Engineer: The target is a thermonuclease family protein from Rhizobiaceae: MPLISLLAGLLAASTFVSPAPALQGLEIASAFETQSFTVIDGDTIRLDDGTRVRLNGFNAPESHKPQCDREAILGNRAKERLEELSATGRTQVMQVPCACKPGTEGTDKCNYGRSCGILTLNGRDAGKILISEGLAVPFICGKDRCPRTPRPWCN

The starting nanobody is: EVQLVESGGGLVKPGGSLRLSCAASGFTISGKILAWFRQAPGKEREFVSAIDRNDSTYYVDSVKGRFTISRDNAKNSLYLQMNSLRAEDTAVYYCAAKIFDRALRKIKVYWGQGTLVTVSS

Modelled complex:
Amino acid sequence: MPLISLLAGLLAASTFVSPAPALQGLEIASAFETQSFTVIDGDTIRLDDGTRVRLNGFNAPESHKPQCDREAILGNRAKERLEELSATGRTQVMQVPCACKPGTEGTDKCNYGRSCGILTLNGRDAGKILISEGLAVPFICGKDRCPRTPRPWCN
Amino acid sequence: EVQLVESGGGLVKPGGSLRLSCAASGFTISGKILAWFRQAPGKEREFVSAIDRNDSTYYVDSVKGRFTISRDNAKNSLYLQMNSLRAEDTAVYYCAAKIFDRALRKIKVYWGQGTLVTVSS
Repeated sequence: MPLISLLAGLLAASTFVSPAPALQGLEIASAFETQSFTVIDGDTIRLDDGTRVRLNGFNAPESHKPQCDREAILGNRAKERLEELSATGRTQVMQVPCACKPGTEGTDKCNYGRSCGILTLNGRDAGKILISEGLAVPFICGKDRCPRTPRPWCN
Repeated sequence: EVQLVESGGGLVKPGGSLRLSCAASGFTISGKILAWFRQAPGKEREFVSAIDRNDSTYYVDSVKGRFTISRDNAKNSLYLQMNSLRAEDTAVYYCAAKIFDRALRKIKVYWGQGTLVTVSS
């Protein structure tokens, strides 16, 4: 066969594997099944039942009680960015165990009484998006305790 | 207050055309995710078409090539052009928007009340 073969076209179609056309429509359609929630700041949300959820894996600049003007500016940007991201696709909140001393979860001795969770946008961790945009820093805890909270915005 | 109001539904013969409109108020549609859904009698509401913040468009397979979603930011309106209509397109059509509602400070989905499309000989 002297020229572009059906196999070359099939290989392009195979690498471009047409997901069933409903897969793309199903993904965007699921954005309209998302429960409502309030963004409190760049790493904390509140669910409709009043539950406050600390988003694990990152720390955002404080928007409520910042230590300096730069932290205040970045904290407001991180909050607004999380609001925007949450409006652009399917969002899921998965509650996860907090990194607290055993037996303290659900009390004020664990995370100031907040739940812990992960927020995803179309399967991507929202914290990783904020980190990549310079609006948060990694914050990785052990099984039952955390290191000192990183706040590098006022140095 | 956020509202979505559909119009343009009606009775049409097979092979005919209709244009649905969805007028939005209380927010701007620019940069928002907007969609059309439909619900036939006795069935679950199903996805028809969407337009994302970048104006990429999506269609359920059964309407692809026949329906066209679009938005007009100046009129703050979403449209669905429906061509080559078939009996199975008979349904109530709903407009939907996902937004950050600033008054409630919540991420929320809003729905219109629907407009009836009947395709019948």

Analyst: Every structure and outcome here is computed, with nothing measured in a lab.

Engineer: Is the candidate with binder replacements I107M and V109D, both in CDR3, a gain or a loss for binding?

Analyst: A predicted loss, so the baseline stays. I107 hydrogen-bonds backbone to backbone with target F37 and nestles among target F37, E83, S86 and A87, while V109 touches target F32. The candidate cannot be placed reliably. A charge beside that aromatic ring may be costly, but the two effects are not separated.

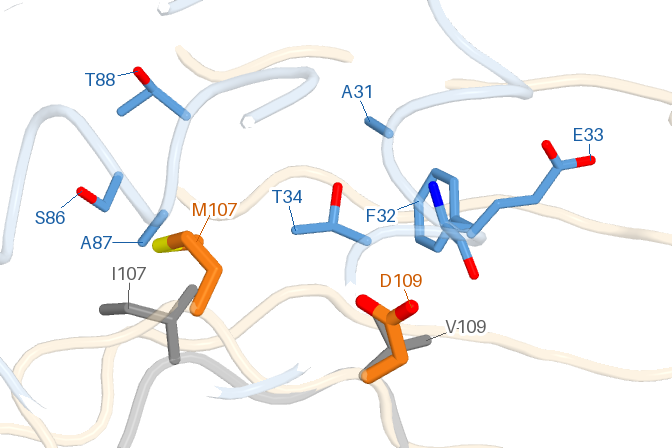
I107M and V109D overlaid on the earlier pose near target F32, S86 and A87, with old side chains gray, new ones orange and target residues blue. In every panel, a dashed line is a polar contact in that particular model; the text goes by what most predictions agree on, which may be fewer bonds.

Engineer: What happens to affinity with I33L in CDR1 and K106E in CDR3?

Analyst: Predicted affinity rises, and both carry forward. L33 keeps the hydrophobic contacts with target I28 and F32 but loses target T88. Position 106 gives up a salt bridge to target D48 and now only grazes target S36, F37 and T38. These contacts do not explain the gain.

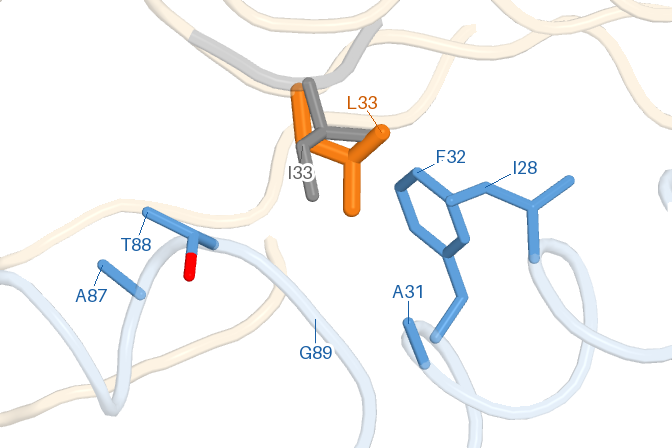
I33L beside target I28, F32 and T88.

Engineer: Which binds more tightly, the baseline or the CDR2 candidate R53K?

Analyst: The candidate, as modelled, so it becomes the baseline. Both side chains are positive and rest against target T88, leaving no evident reason for preferring lysine.

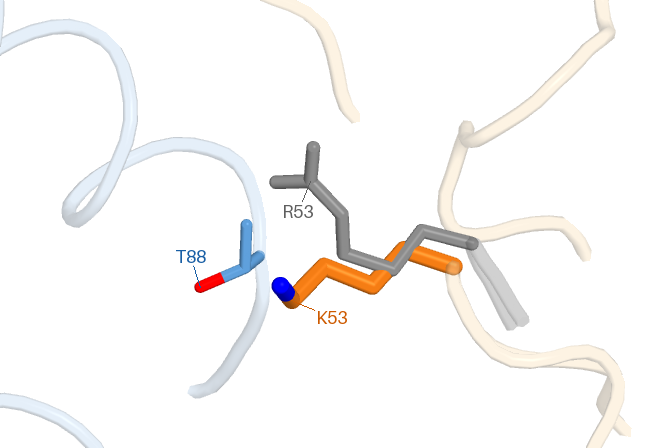
R53K beside target T88.

Engineer: Are F100L and L104T in CDR3 a gain or a loss?

Analyst: A predicted gain, and both are kept. The smaller L100 still meets target E83, and position 104 has no lasting contact either way. Binder E106 and K108 settle against target S36, while binder K98 loses target A87. Binder R105 loses its backbone hydrogen bond to target T38 but moves away from the positive target K79. Less repulsion may help, though neither replacement can be credited alone.

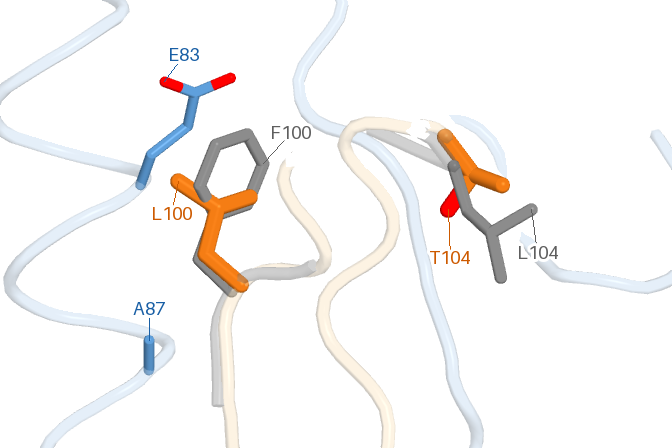
F100L and L104T with target E83 and A87.

Engineer: How does affinity respond to A103E in CDR3?

Analyst: Computed affinity holds about steady, and the baseline keeps A103. Neither residue consistently reaches the target, so the added charge probably has little to act on.

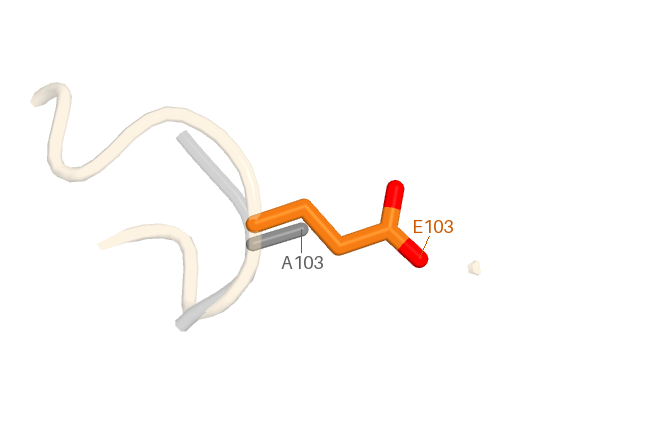
A103E, with no target residue close enough to draw.

Engineer: Compare the CDR3 pair I99L and D101H with the baseline. Which binds more tightly?

Analyst: The candidate is predicted to, and both replacements carry forward. Position 99 just brushes target A87 before and after, and position 101 sheds a negative charge without finding a steady partner. The contacts leave this improvement unexplained.

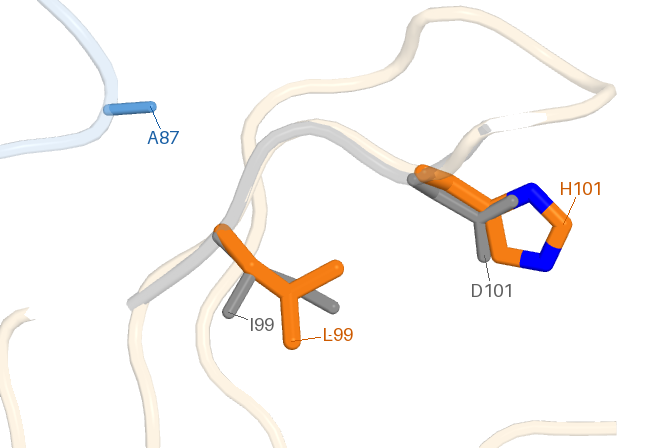
I99L and D101H with target A87.

Engineer: Do H101N and E106P in CDR3 bring a gain or a loss?

Analyst: A predicted loss, so neither is kept. In the baseline, E106 hydrogen-bonds to target S36 and lies against target T38, whereas proline only skims that stretch. Position 101 still has no steady contact. Losing the hydrogen bond and constraining the backbone are plausible causes.

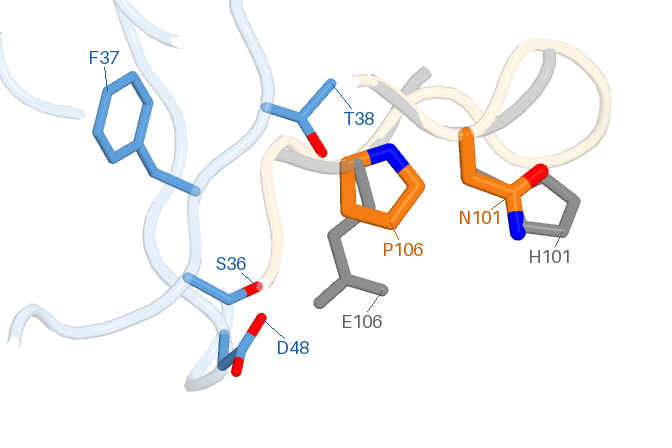
E106P and H101N with target S36, F37, T38 and D48.

Engineer: What do K98F and I107F in CDR3 do to affinity?

Analyst: Predicted affinity falls sharply, and the baseline stands. K98 donates hydrogen bonds to the backbone of target A31 and G89, and to target T34 and T91. Phenylalanine's side chain can make none of these, and a ring at 107 may crowd target F37. With no dependable placement for the candidate, both explanations are inferences.

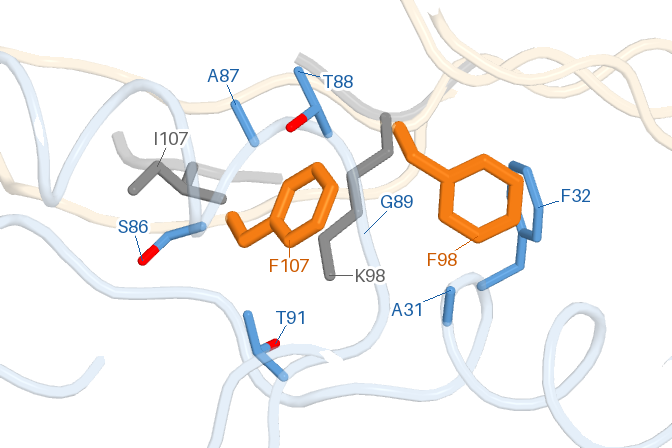
K98F and I107F overlaid on the earlier pose near target A31, S86, G89 and T91.

Engineer: Which is tighter, the baseline or a candidate with L100F and E106K, restoring two starting residues?

Analyst: The baseline, by a wide predicted margin, so it stays. F100 touches target E83 as leucine does. K106 regains the salt bridge to target D48 but gives up the contacts with target S36 and T38, and binder R105 again approaches target K79. The salt bridge apparently does not make up for the other changes.

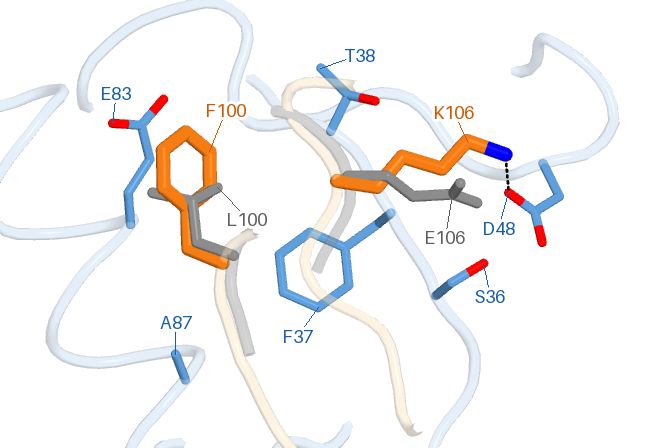
E106K and L100F with target S36, T38, D48 and E83.

Engineer: Are L99N and L100D in CDR3 a gain or a loss?

Analyst: A large predicted loss, and both leucines stay. N99 still brushes target A87, but D100 loses target E83, plausibly because the acids repel. Elsewhere, binder Y58 picks up target Q24, while binder L33, A50 and K98 lose target G89, I28 and T91, respectively.

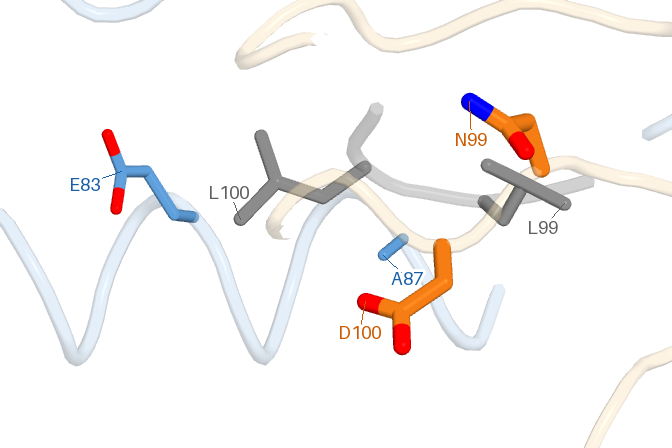
L100D and L99N with target E83 and A87.

Engineer: What happens to affinity with K53E and Y58I in CDR2?

Analyst: Modelled affinity drops steeply, so both are discarded. Locally, E53 looks reasonable: it removes a positive charge near target R81, keeps target T88 and hydrogen-bonds to target N122. I58 still touches target I28. However, binder L33 trades target I28, T88 and G89 for R90, and that disturbed packing may outweigh the new bond.

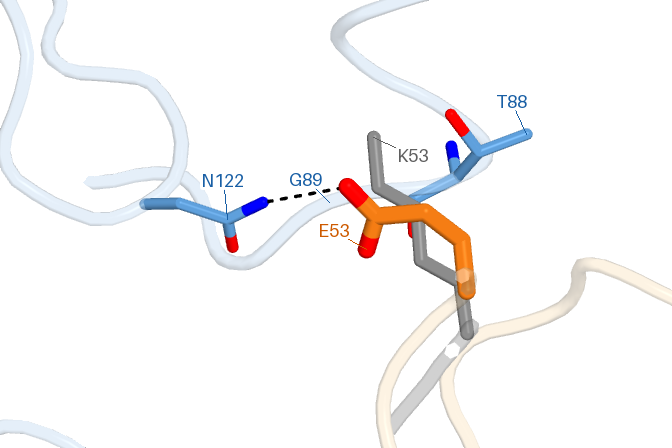
K53E with target T88, G89 and N122.

Engineer: Does the baseline or a candidate with Y58P in CDR2 and R105Q in CDR3 bind more tightly?

Analyst: The baseline is predicted to be far tighter and is retained. Neutral glutamine cannot keep R105's salt bridge to target E83. P58 still reaches target I28, but binder L33 and A50 both lose that residue, and L33 also loses target T88. Either the missing charge pair or the looser packing could be responsible.

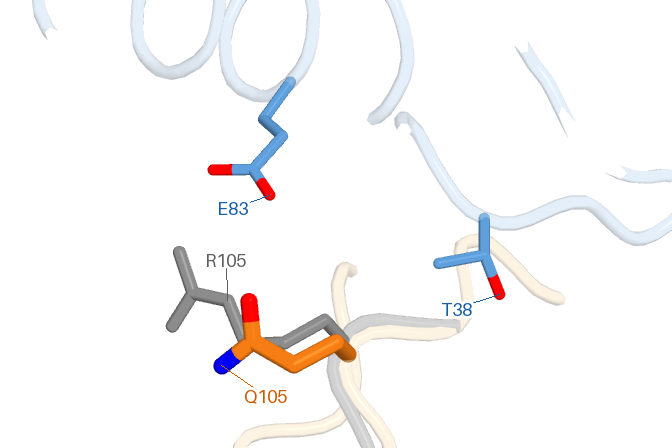
R105Q with target T38 and E83.

Engineer: Is I107M alone a gain or a loss?

Analyst: A large predicted loss, so I107 stays. The candidate has no trustworthy bound arrangement. Methionine is hydrophobic too, which suggests shape matters: compact, beta-branched isoleucine may fit against target F37, S86 and A87 while supporting the backbone pairing with target F37. That also fits the earlier loss involving phenylalanine here.

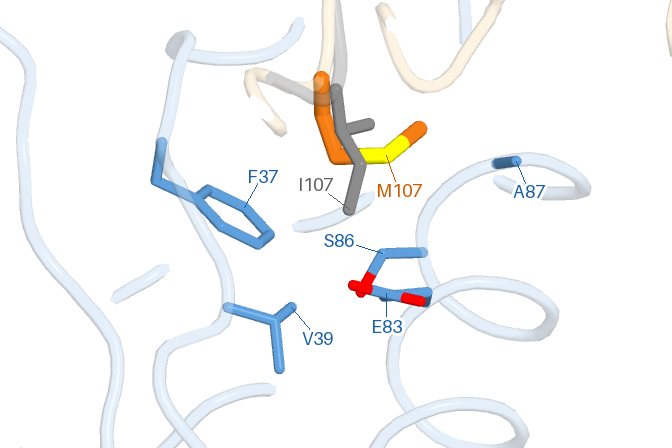
I107M with target F37, S86 and A87.

Engineer: How does affinity change when L33A in CDR1 accompanies I107M?

Analyst: It is predicted to fall far below the baseline, and neither is adopted. L33 contacts target I28, F32, T88 and G89, which alanine is probably too short to span, although the candidate's placement is uncertain. Since I107M is so damaging alone, alanine's own cost is unknown.

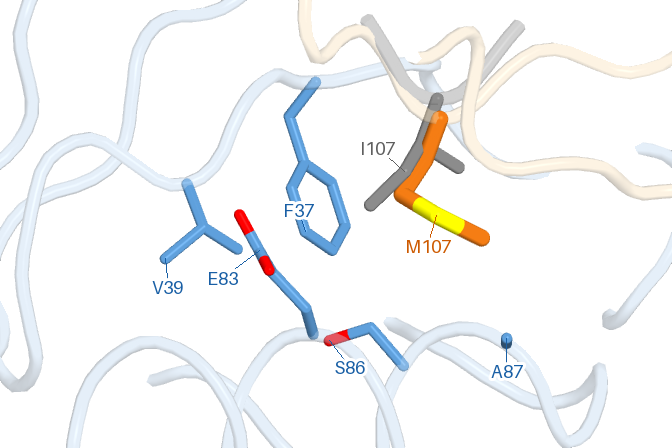
I107M with target F37, V39, E83 and A87.

Engineer: Which binds more tightly, the CDR1 candidate A35E or the baseline?

Analyst: The baseline, by a large computed margin, so A35 remains. Alanine sits against target F32. With glutamate the binder shifts, forming a hydrogen bond to target T34 and a salt bridge to target R90. Binder L33 loses target I28 and F32, and binder F37 loses target A29. The new polar bonds seem a poor exchange for that hydrophobic fit.

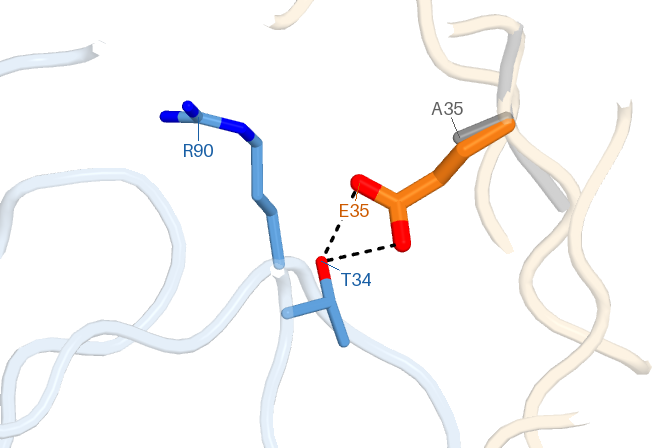
A35E near target T34 and R90, with the old binder overlaid on the new pose.

Engineer: Are K98G and L99F in CDR3 a gain or a loss?

Analyst: A large predicted loss, leaving the baseline unchanged. Glycine removes the side chain that bonds to target A31, T34, G89 and T91, and phenylalanine adds bulk where leucine only grazes target A87. No reliable pose emerges. Both candidates lacking K98 fare very poorly, suggesting it is an anchor, though neither isolates it.

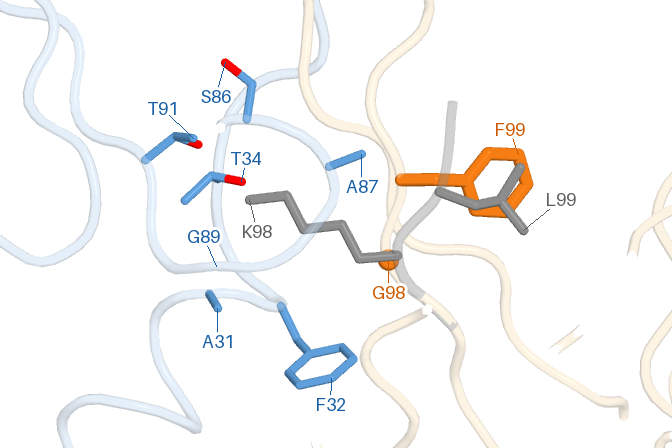
K98G and L99F overlaid on the earlier pose near target A31, T34, A87, G89 and T91.

Engineer: Which design is best overall?

Analyst: The one carrying I33L, R53K, I99L, F100L, D101H, L104T and K106E, which is predicted to bind far better than the start, with a confidently modelled interface: EVQLVESGGGLVKPGGSLRLSCAASGFTISGKLLAWFRQAPGKEREFVSAIDKNDSTYYVDSVKGRFTISRDNAKNSLYLQMNSLRAEDTAVYYCAAKLLHRATREIKVYWGQGTLVTVSS

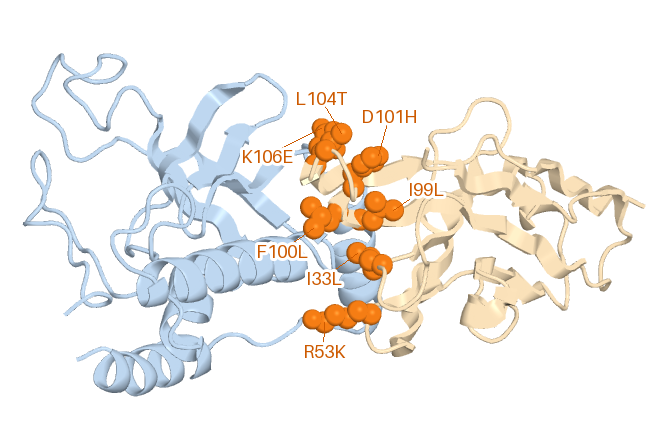
The final complex, with the target pale blue, the binder pale orange and side chains that differ from the start as orange spheres.

Engineer: What does this target want from a binder?

Analyst: The predictions favor a hydrophobic face against the target helix bearing I28, A29 and F32. Binder L33, Y58, V109 and framework F37 and F47 supply the larger side chains, with small alanines at 35, 50 and 96.

In CDR3, they most clearly favor isoleucine at 107, beside the target's F37 strand. Paired replacements also point to lysine at 98 for hydrogen bonding, leucine at 100 and arginine at 105 by target E83, and glutamate at 106 by target S36. Binder K53 and the L99 and H101 pair are preferred without a clear structural reason.

The predictions argue against methionine at 107 and glutamate at 35, and probably against acids at 100 or 109, prolines at 58 or 106, and removing K98. Here, a new salt bridge or hydrogen bond is not expected to pay when the surrounding packing is lost.